# Reading an Antibody Interface on Aminodeoxychorismate Lyase

Target, aminodeoxychorismate lyase from Bacillaceae (possibly a single domain of it): MKRTTRAFAAGMLFATTILAIVHYTNDKQYTTISEQQYEQIVAERNELAEKLEKQKKEIEKTTPSQKEKVYIYTLTIAKGEASRDVANRLEQAHIIDDAQSFLTYLDTHQLTRALRPGTYVVTSDMSYEQITKKITK

Starting binder, an antibody Fv with heavy and light chains: VH: QVQLVQSGAEVKKPGASVKVSCKASGYSFTLALFNWVRQAPGQGLEWIGWIDVDIDTTKYNEKFKGRVTMTRDTSISTAYMELSRLRSDDTAVYYCATGRSNRRYNLVYWGQGTLVTVSS VL: DIQMTQSPSSLSASVGDRVTITCKASQNIGTKLAWFQQKPGKAPKALIYSASLLQSGVPSRFSGSGSGTDFTLTISSLQPEDFATYYCQQYLGGTLTFGQGTKLEIK

The predicted pose of the binder on its target:
């Protein structure tokens, strides 16, 4: 984070400094730049702008502007409780988005009858696999 | 992170078929349902169906039953949608989309879209 | 077959405005509703799932509410990057239906 932020800031300052130097020099001398030199300068500026944009996107990938709200739920599974009731409570607690999809996952992996009675802490950033590993043997 | 890359644009004549691919990169191919959604020029989003990669089952919008087939090849992490007996009103951008394991119908990952043009 | 009807079809608003878009389902879908933002030439972006739950990376000025048949997307203080088309989408029973869209334009 701190190294990435400093690298980003340094990159922007470097690009800004280069542009300022070119602008200042051009204004002061009234220098005739060949078409090839002008095109090269424009190409370099465009390449730097693209590289800066890629770095910005990489920083955004590793430092999200906002985090999704994480729900925490204490799930208590009673002896003999139906998997559908457990799945419904997980959905109602915002741990999963769809109880039937979770039941299908359990059926597909032959875990519908493997839910273990007990009390478990589950969160909304857990996958079906992570939740299932917690609540089964 | 899941990235979905679709096959390139296609131009077809009425009556032909088109098969669009969607390659997933990363370790998430077994995550969820691969949905197909299309958008005709200037129109809204229209769901076509999904395929469950894990168990190789499908669900189609009734509008497309009989003309659509969805398949997958797990060895190359690729889902496919084939639409047959094309007509001009099938001209659209076709997207693949998928969700996370715990939110299978929440389409957070989208391909870039594939333009299919049907003209005589 | 579940139909989703959005209102309004389009609206114009200024930066800083509070914007409300509604979506009505033809039957009770509980909270199985998502909201998407789409800009021209881009794939849709997920904003809200389960009617009111904010997707990761979505600004807190976006909020969703409702259950049953009537749903609302609210942008509390409109920003320049929020001008787009917005779609609701139901997913009851694993069949997906999008609303027809609401185009939000800058005034």
């Amino acid at each position: 984070m701190k190294r990435t932020t400093r690298a980003f800031a340094a990159g922007m300052l470097f690009a800004t400094t280069i542009l300022a130097i070119v602008h200042y020099t051009n204004d002061k001398q009234y220098t005739t730049i060949s078409e090839q030199q002008y095109e090269q300068i424009v190409a370099e500026r465009n390449e730097l702008a693209e590289k800066l944009e890629k770095q910005k996107k990489e920083i955004e990938k590793t430092t999200p502007s906002q985090k999704e709200k994480v729900y925490i739920y204490t799930l208590t599974i009673a002896k003999g409780e139906a998997s559908r009731d457990v799945a419904n409570r997980l959905e109602q607690a915002h741990i999963i988005d769809d109880a039937q999809s979770f039941l299908t996952y359990l059926d597909t992996h032959q875990l519908t009858r493997a839910l273990r009675p007990g009390t478990y802490v589950v969160t909304s950033d857990m996958s079906y696999e992570q939740i299932t590993k917690k609540i089964t043997k | 992170q899941v990235q979905l890359v679709q096959s390139g644009a296609e131009v077809k004549k009425p009556g032909a078929s088109v098969k669009v691919s969607c390659k997933a990169s990363g370790y998430s191919f077994t995550l969820a349902l691969f949905n197909w959604v299309r958008q005709a020029p200037g129109q809204g989003l229209e769901w076509i169906g999904w395929i469950d990669v894990d168990i190789d089952t499908t669900k189609y919008n009734e509008k497309f039953k009989g003309r659509v087939t969805m398949t997958r090849d797990t060895s190359i992490s690729t889902a496919y949608m084939e639409l047959s007996r094309l007509r001009s009103d099938d001209t659209a951008v076709y997207y693949c989309a998928t969700g996370r394991s715990n939110r299978r119908y929440n389409l957070v990952y989208w391909g870039q879209g594939t333009l299919v043009t049907v003209s005589s | 077959d579940i139909q989703m009807t959005q209102s309004p079809s389009s609206l114009s608003a200024s930066v800083g405005d509070r914007v409300t878009i509604t979506c009505k389902a033809s039957q009770n879908i509980g909270t199985k509703l998502a909201w998407f933002q789409q800009k021209p030439g881009k794939a849709p972006k997920a904003l809200i799932y389960s009617a009111s739950l904010l997707q990761s990376g979505v600004p807190s000025r976006f909020s969703g509410s409702g259950s049953g048949t009537d749903f609302t997307l609210t942008i509390s203080s409109l920003q320049p990057e929020d001008f787009a088309t917005y779609y609701c989408q139901q997913y009851l029973g694993g069949t997906l239906t999008f609303g027809q869209g609401t185009k939000l334009e800058i005034k």

The site is a surface built from helices and loops. Its loops include target Ser65 to Glu68, His94 to Asp98 and Ser124 to Ser127; its helices contribute residues such as Glu91, Ser101, Thr108, His109 and Tyr128. Glu68, Glu91, Asp97 and Asp98 make it notably acidic.

Structures and outcomes alike are computed predictions of interface quality, and no experiment stands behind them. Residues are numbered sequentially along each chain. The starting binder is the first baseline, and the model cannot settle on how it docks.

## Heavy-chain loops H2 and H3

What happens to the starting binder with heavy Ile55→Lys / heavy Ser101→Glu, one mutation in CDR-H2 and one in CDR-H3?

Result: Predicted affinity falls, and the baseline stays. Neither binder has a dependable docked pose, so contacts cannot explain the drop. One inference is that a charged side chain suits position 55 less well than a greasy one.

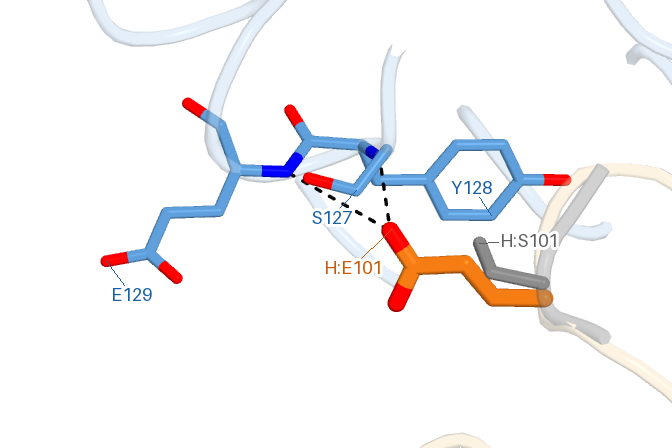
Heavy Ser101→Glu near target Ser127, Tyr128 and Glu129, with the old side chain gray, the new one orange and the target's residues blue; the old binder is laid onto the new pose. These views use one predicted model apiece and draw its polar contacts as dashes; only those that persist from model to model count as bonds in the text.

What do heavy Arg103→Asn / heavy Arg104→Asp do, both in CDR-H3?

Result: The variant is less likely to bind, by the model, so the baseline is unchanged. Again there is no reliable pose on either side. The pair removes two positive charges and adds a negative one, which probably suits an acidic site poorly.

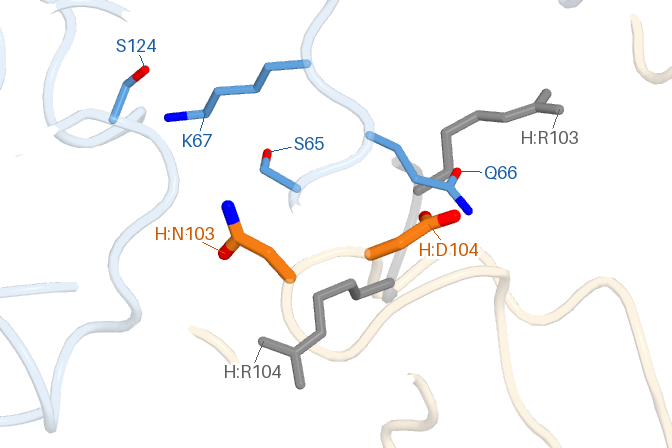
Heavy Arg103→Asn / heavy Arg104→Asp near target Ser65, Gln66, Lys67 and Ser124, with the old binder laid onto the new pose.

## Loop H3 alongside H2 and L2

How does the baseline respond to heavy Asn102→His in CDR-H3 / light Ser50→Tyr in CDR-L2?

Result: Predicted affinity holds about level, and the baseline is kept. The variant does gain a readable pose. The backbone of His102 pairs with that of target Asp97, while its side chain hydrogen-bonds to the backbone of Ser124 and rests against Ser124 and Asp125. Light Tyr50 sits against His94 and Asp97, and its side chain hydrogen-bonds to the backbone of Ile96 and Asp97. With no baseline pose to compare, these contacts do not explain the level result.

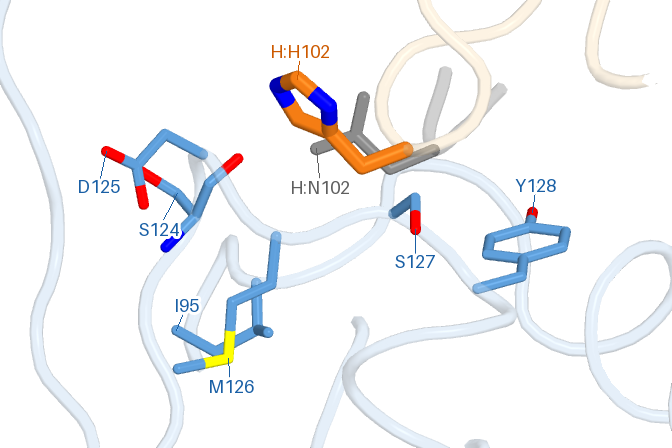
Heavy Asn102→His with target Ile95, Ser124, Asp125, Met126, Ser127 and Tyr128.

What follows from heavy Val53→Thr in CDR-H2 / heavy Asn106→Val in CDR-H3?

Result: By the model, this variant is less likely to bind, and the baseline carries on. The first mutation swaps a greasy side chain for a polar one of similar size; the second turns a polar side chain greasy. Neither binder is placed confidently, so the contacts give no reason for the loss.

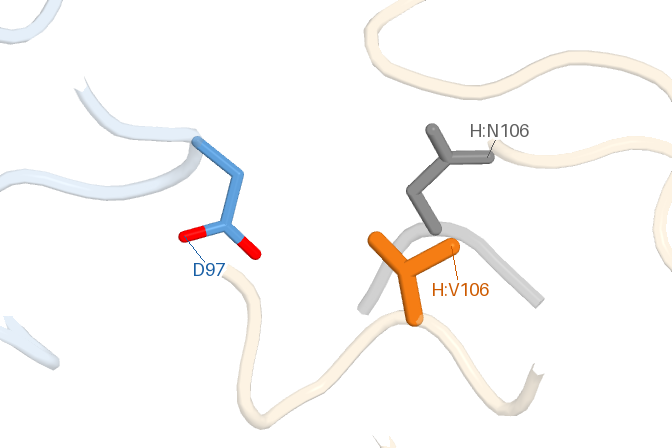
Heavy Asn106→Val with target Asp97.

What is the effect of heavy Tyr105→Phe in CDR-H3 / light Leu53→Gly in CDR-L2?

Result: Predicted affinity falls, leaving the baseline in place. No trustworthy contacts exist before or after. Glycine has no side chain to pack with, which may contribute, but the pair does not show which mutation matters.

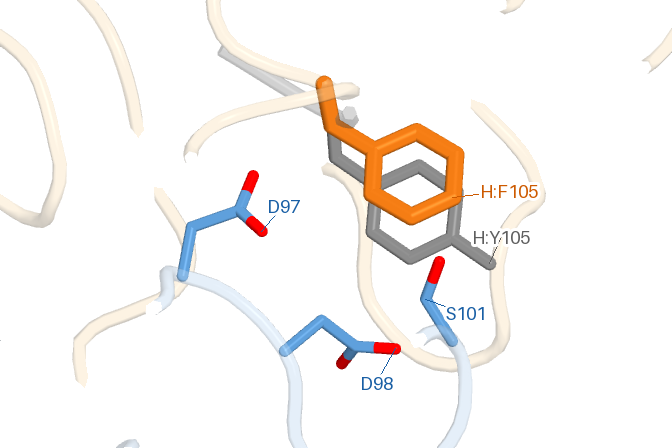
Heavy Tyr105→Phe with target Asp97, Asp98 and Ser101.

## Loops H2 and L2

What do heavy Asp54→Glu in CDR-H2 / light Leu54→Val in CDR-L2 do together?

Result: Predicted affinity rises, and this variant becomes the new baseline. Its pose can now be read: heavy Glu54 hydrogen-bonds to target His109, and light Val54 lies against Gln66. Glutamate keeps aspartate's charge on a longer side chain, which may help it reach His109. The two mutations arrive together, so neither can claim the gain.

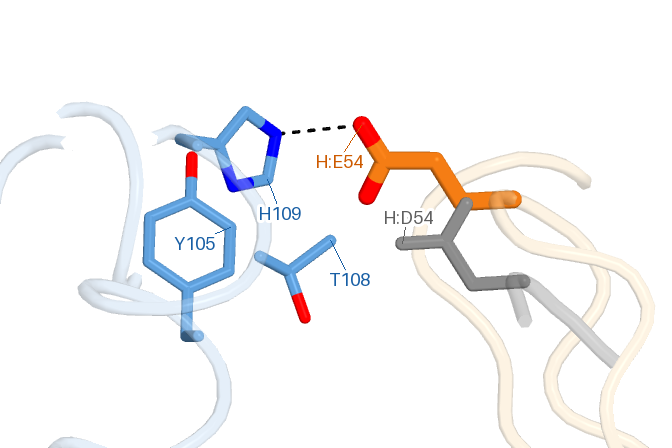
Heavy Asp54→Glu with target Tyr105, Thr108 and His109.

## The centre of H3

What does heavy Tyr105→Phe do alone on this new baseline?

Result: There is no real change in predicted affinity, and the baseline stays as it is. Tyr105 hydrogen-bonds to target Asp97 through its backbone and packs against Asp98 and Ser101. Phe105 keeps all of this except the Ser101 contact. The hydroxyl group, the only difference between the two, therefore seems to matter little here.

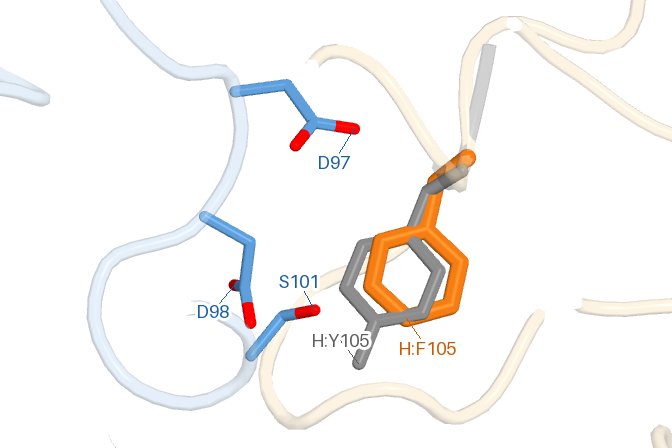
Heavy Tyr105→Phe near target Asp97, Asp98 and Ser101, with the old binder laid onto the new pose.

How does the baseline take heavy Asn102→Lys / heavy Arg103→His, neighbours in CDR-H3?

Result: Predicted affinity falls sharply, so the baseline is retained. Before the change, the Asn102 side chain hydrogen-bonds to the backbone of target Ile95, Ser124 and Met126, and the residue packs against Met126, Ser127 and Tyr128. Its backbone also pairs with that of Asp97. Arg103 forms a salt bridge with Glu68 and touches Asp97. Afterwards the model no longer gives a dependable pose. Histidine is less reliably charged than arginine, so a weakened link to Glu68 may be part of the cause, though the two mutations are not separated.

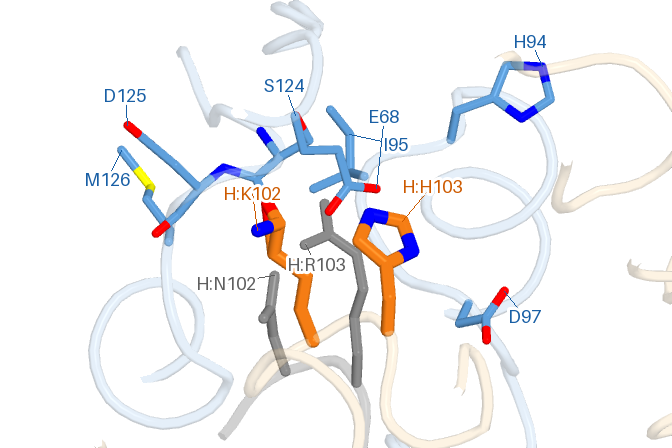
Heavy Asn102→Lys / heavy Arg103→His with target Glu68, His94, Ile95, Asp97, Ser124, Asp125 and Met126.

## Loops H1, H2 and the light chain

What happens with heavy Leu31→Ile in CDR-H1 / light Val54→Ile in CDR-L2?

Result: The variant is about as likely to bind as before, by the model, and does not replace the baseline. Leu31 only grazes target Glu129, and Ile31 has no lasting contact. Light residue 54 stays against Gln66 in either form. Elsewhere, heavy Glu54 gains packing on Thr108, while light Tyr49 loses its packing on Glu68. Both mutations exchange one greasy side chain for another, which fits the small effect.

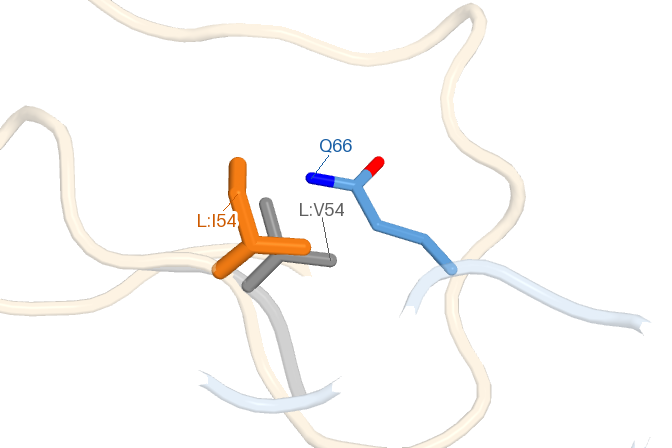
Light Val54→Ile with target Gln66.

What do heavy Ile55→Asp in CDR-H2 / light Val54→Leu in CDR-L2 bring?

Result: Predicted affinity falls, and the baseline remains. In the baseline, Ile55 packs against target Thr108 and light Val54 against Gln66; the variant has no reliable pose. Aspartate is charged and a poor stand-in for greasy packing, a likely but unisolated contributor.

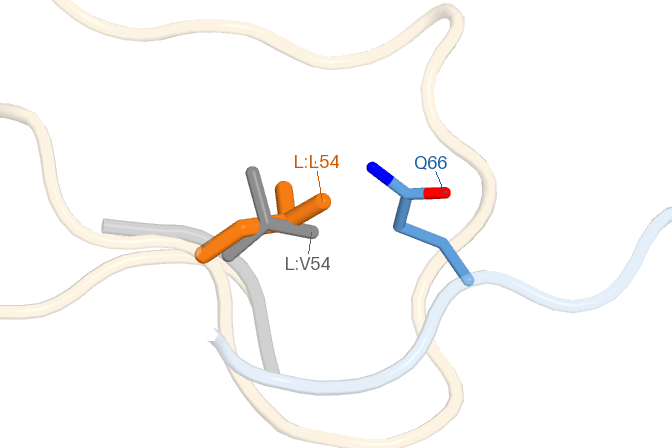
Light Val54→Leu with target Gln66.

What is the outcome of light Ser56→Gly in CDR-L2 / light Tyr91→Phe in CDR-L3?

Result: The variant is more likely to bind, by the model, and becomes the baseline. Both positions keep the same glancing contacts: residue 56 with target Gln66, Lys67 and Glu68, and residue 91 with Asp97. Light Tyr49 gives up its hydrogen bond and packing at Glu68 and packs on Asp97 instead, while light Val54 loses its packing on Gln66. These shifts do not account for the gain.

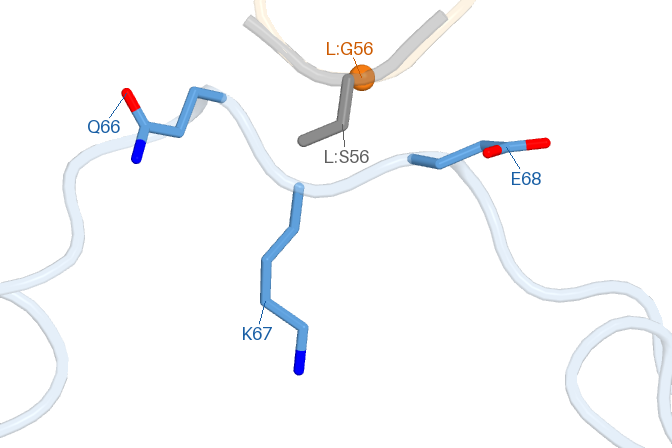
Light Ser56→Gly with target Gln66, Lys67 and Glu68.

## The arginines and the far end of H3

What does heavy Arg104→Phe do, as a single mutation in CDR-H3?

Result: Predicted affinity falls, and the baseline holds. Both residues hydrogen-bond to target Asp97 through the backbone and pack against Tyr128, so the local contacts look alike. Nearby, Arg103 loses its salt bridge with Glu68 but gains a side-chain hydrogen bond to the backbone of Ser124. Ser101 pairs with Tyr128, backbone to backbone. Light Val54 regains Gln66, and light Tyr49 leaves Asp97. Losing a positive charge at an acidic site is the plainest inference.

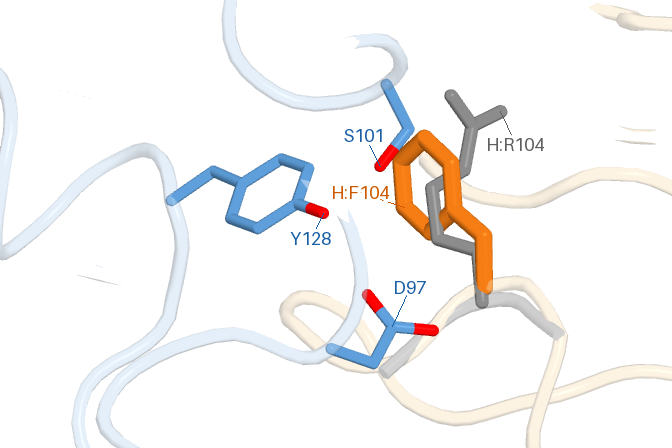
Heavy Arg104→Phe with target Asp97, Ser101 and Tyr128.

What follows from heavy Tyr105→Phe / heavy Val108→Glu, both in CDR-H3?

Result: Predicted affinity rises, giving a new baseline. Phe105 preserves the backbone hydrogen bond to target Asp97 and the packing on Asp98. Position 108 has no steady target contact before or after. Elsewhere, side chains gain hydrogen bonds to the target's backbone: heavy Ser101 to Tyr128 and light Lys32 to Asp97. Light Val54 packs on Gln66 again, but heavy Asn102 loses Ser127 and light Tyr49 loses Asp97. Phe105 alone was neutral on an earlier baseline, so Glu108 may contribute, though no variant isolates it.

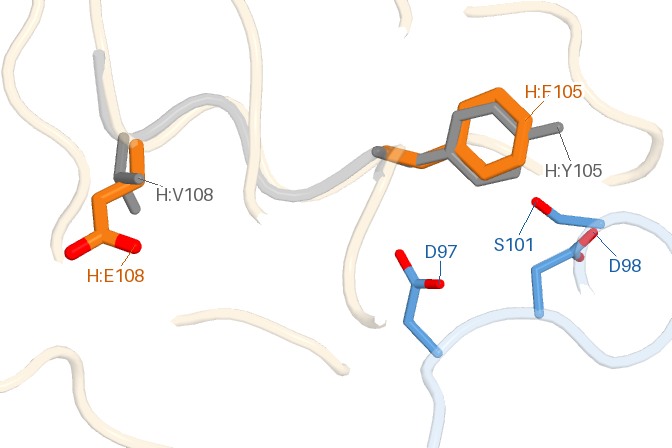
Heavy Tyr105→Phe / heavy Val108→Glu near target Asp97, Asp98 and Ser101, with the old binder laid onto the new pose.

## Loops H1 and H3

What does heavy Leu31→Asp do in CDR-H1?

Result: This variant is more likely to bind, by the model, and takes over as the baseline. Leu31 makes only marginal contact with target Tyr105, and Asp31 makes none that lasts. The one gain is a backbone hydrogen bond from heavy Asn106 to Asp97. A polar side chain may simply suit this little-used position better than a greasy one.

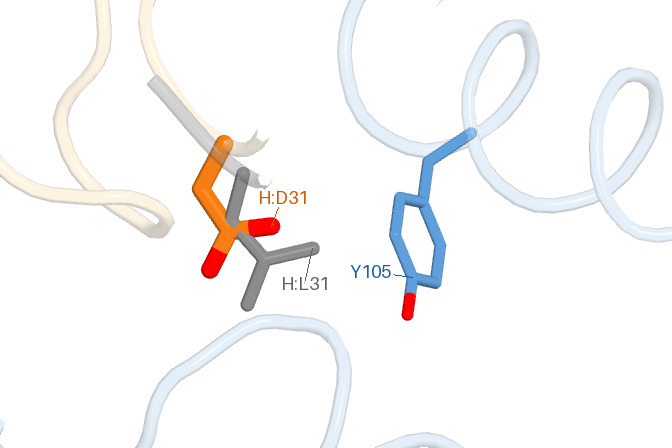
Heavy Leu31→Asp with target Tyr105.

How does that baseline respond to heavy Ser101→Gln / heavy Arg104→His in CDR-H3?

Result: Predicted affinity falls sharply, and the baseline stands. Ser101 packs on target Ser127, and its side chain hydrogen-bonds to the backbone of Tyr128. Gln101 keeps that bond, adds one to the backbone of Glu129 and packs on Tyr128. His104 retains the backbone hydrogen bond to Asp97 and gains one to target Ser101, but loses Arg104's packing on Tyr128. Asn102 also loses Met126. The contact changes alone do not explain so large a drop; weaker positive charge at 104 may contribute.

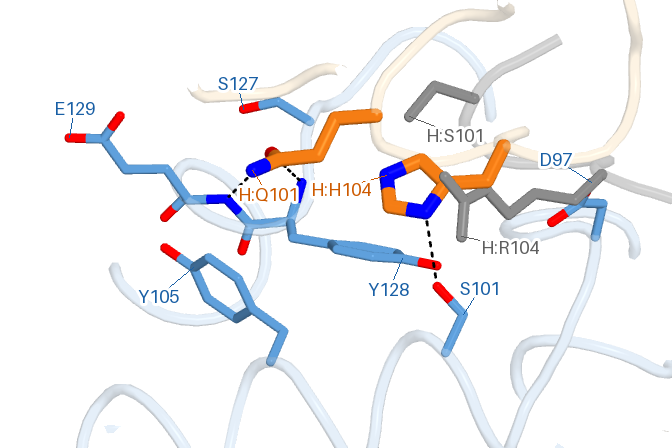
Heavy Ser101→Gln / heavy Arg104→His with target Asp97, Ser101, Tyr105, Ser127, Tyr128 and Glu129.

## The best design

The last baseline, carrying heavy Asp31, Glu54, Phe105 and Glu108 with light Val54, Gly56 and Phe91, is the best overall. Its predicted affinity is far above the starting binder's, and its modelled interface is confident.

Final binder: VH: QVQLVQSGAEVKKPGASVKVSCKASGYSFTDALFNWVRQAPGQGLEWIGWIDVEIDTTKYNEKFKGRVTMTRDTSISTAYMELSRLRSDDTAVYYCATGRSNRRFNLEYWGQGTLVTVSS VL: DIQMTQSPSSLSASVGDRVTITCKASQNIGTKLAWFQQKPGKAPKALIYSASLVQGGVPSRFSGSGSGTDFTLTISSLQPEDFATYYCQQFLGGTLTFGQGTKLEIK

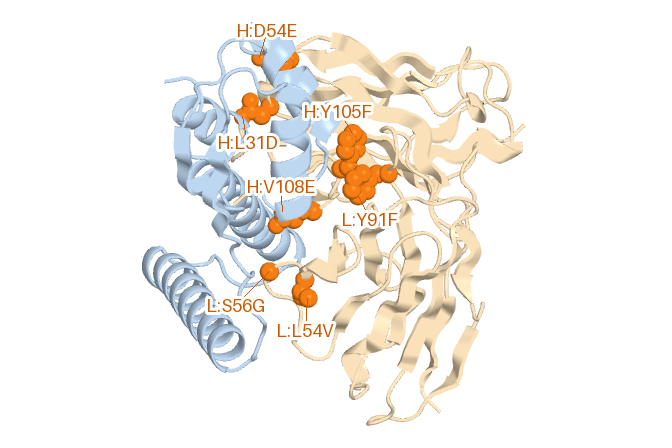
The whole final complex, with the target pale blue, the binder pale orange and the side chains that differ from the start shown as orange spheres.

## What this target wants from a binder

The predictions favor an H3 loop that combines positive charge with close backbone contact. Heavy Arg100 and Arg103 form salt bridges with target Glu68. Arg104 is best left as arginine: phenylalanine alone lowers the prediction, and aspartate and histidine do so in company. Replacements at Arg103 also lose, though always alongside another mutation.

Heavy Asn102 reaches the backbone of target Ile95, Ser124 and Met126. Histidine there is tolerated in one pair, while lysine appears in a sharply worse one. Small, polar Ser101 looks preferable to glutamate or glutamine, again judged only from pairs. Position 105 wants an aromatic ring, and either tyrosine or phenylalanine serves.

In H2, Glu54 suits target His109, and greasy Ile55 suits Thr108; lysine and aspartate at 55 both appear in losing pairs. On the light chain, Lys32 meets Glu91 and Asp98, Leu53 packs on Tyr71 and His94, and a compact greasy residue at 54 covers Gln66. Lys32, like heavy Arg100, is never varied, so its importance is inferred from contacts alone.

Avoid giving up H3's positive charge or putting charge at heavy 55. Acidic residues are not ruled out everywhere: Asp31 helps on its own, and Glu108 arrives with a gain despite sitting near target Glu68, a like charge that remains a point of doubt.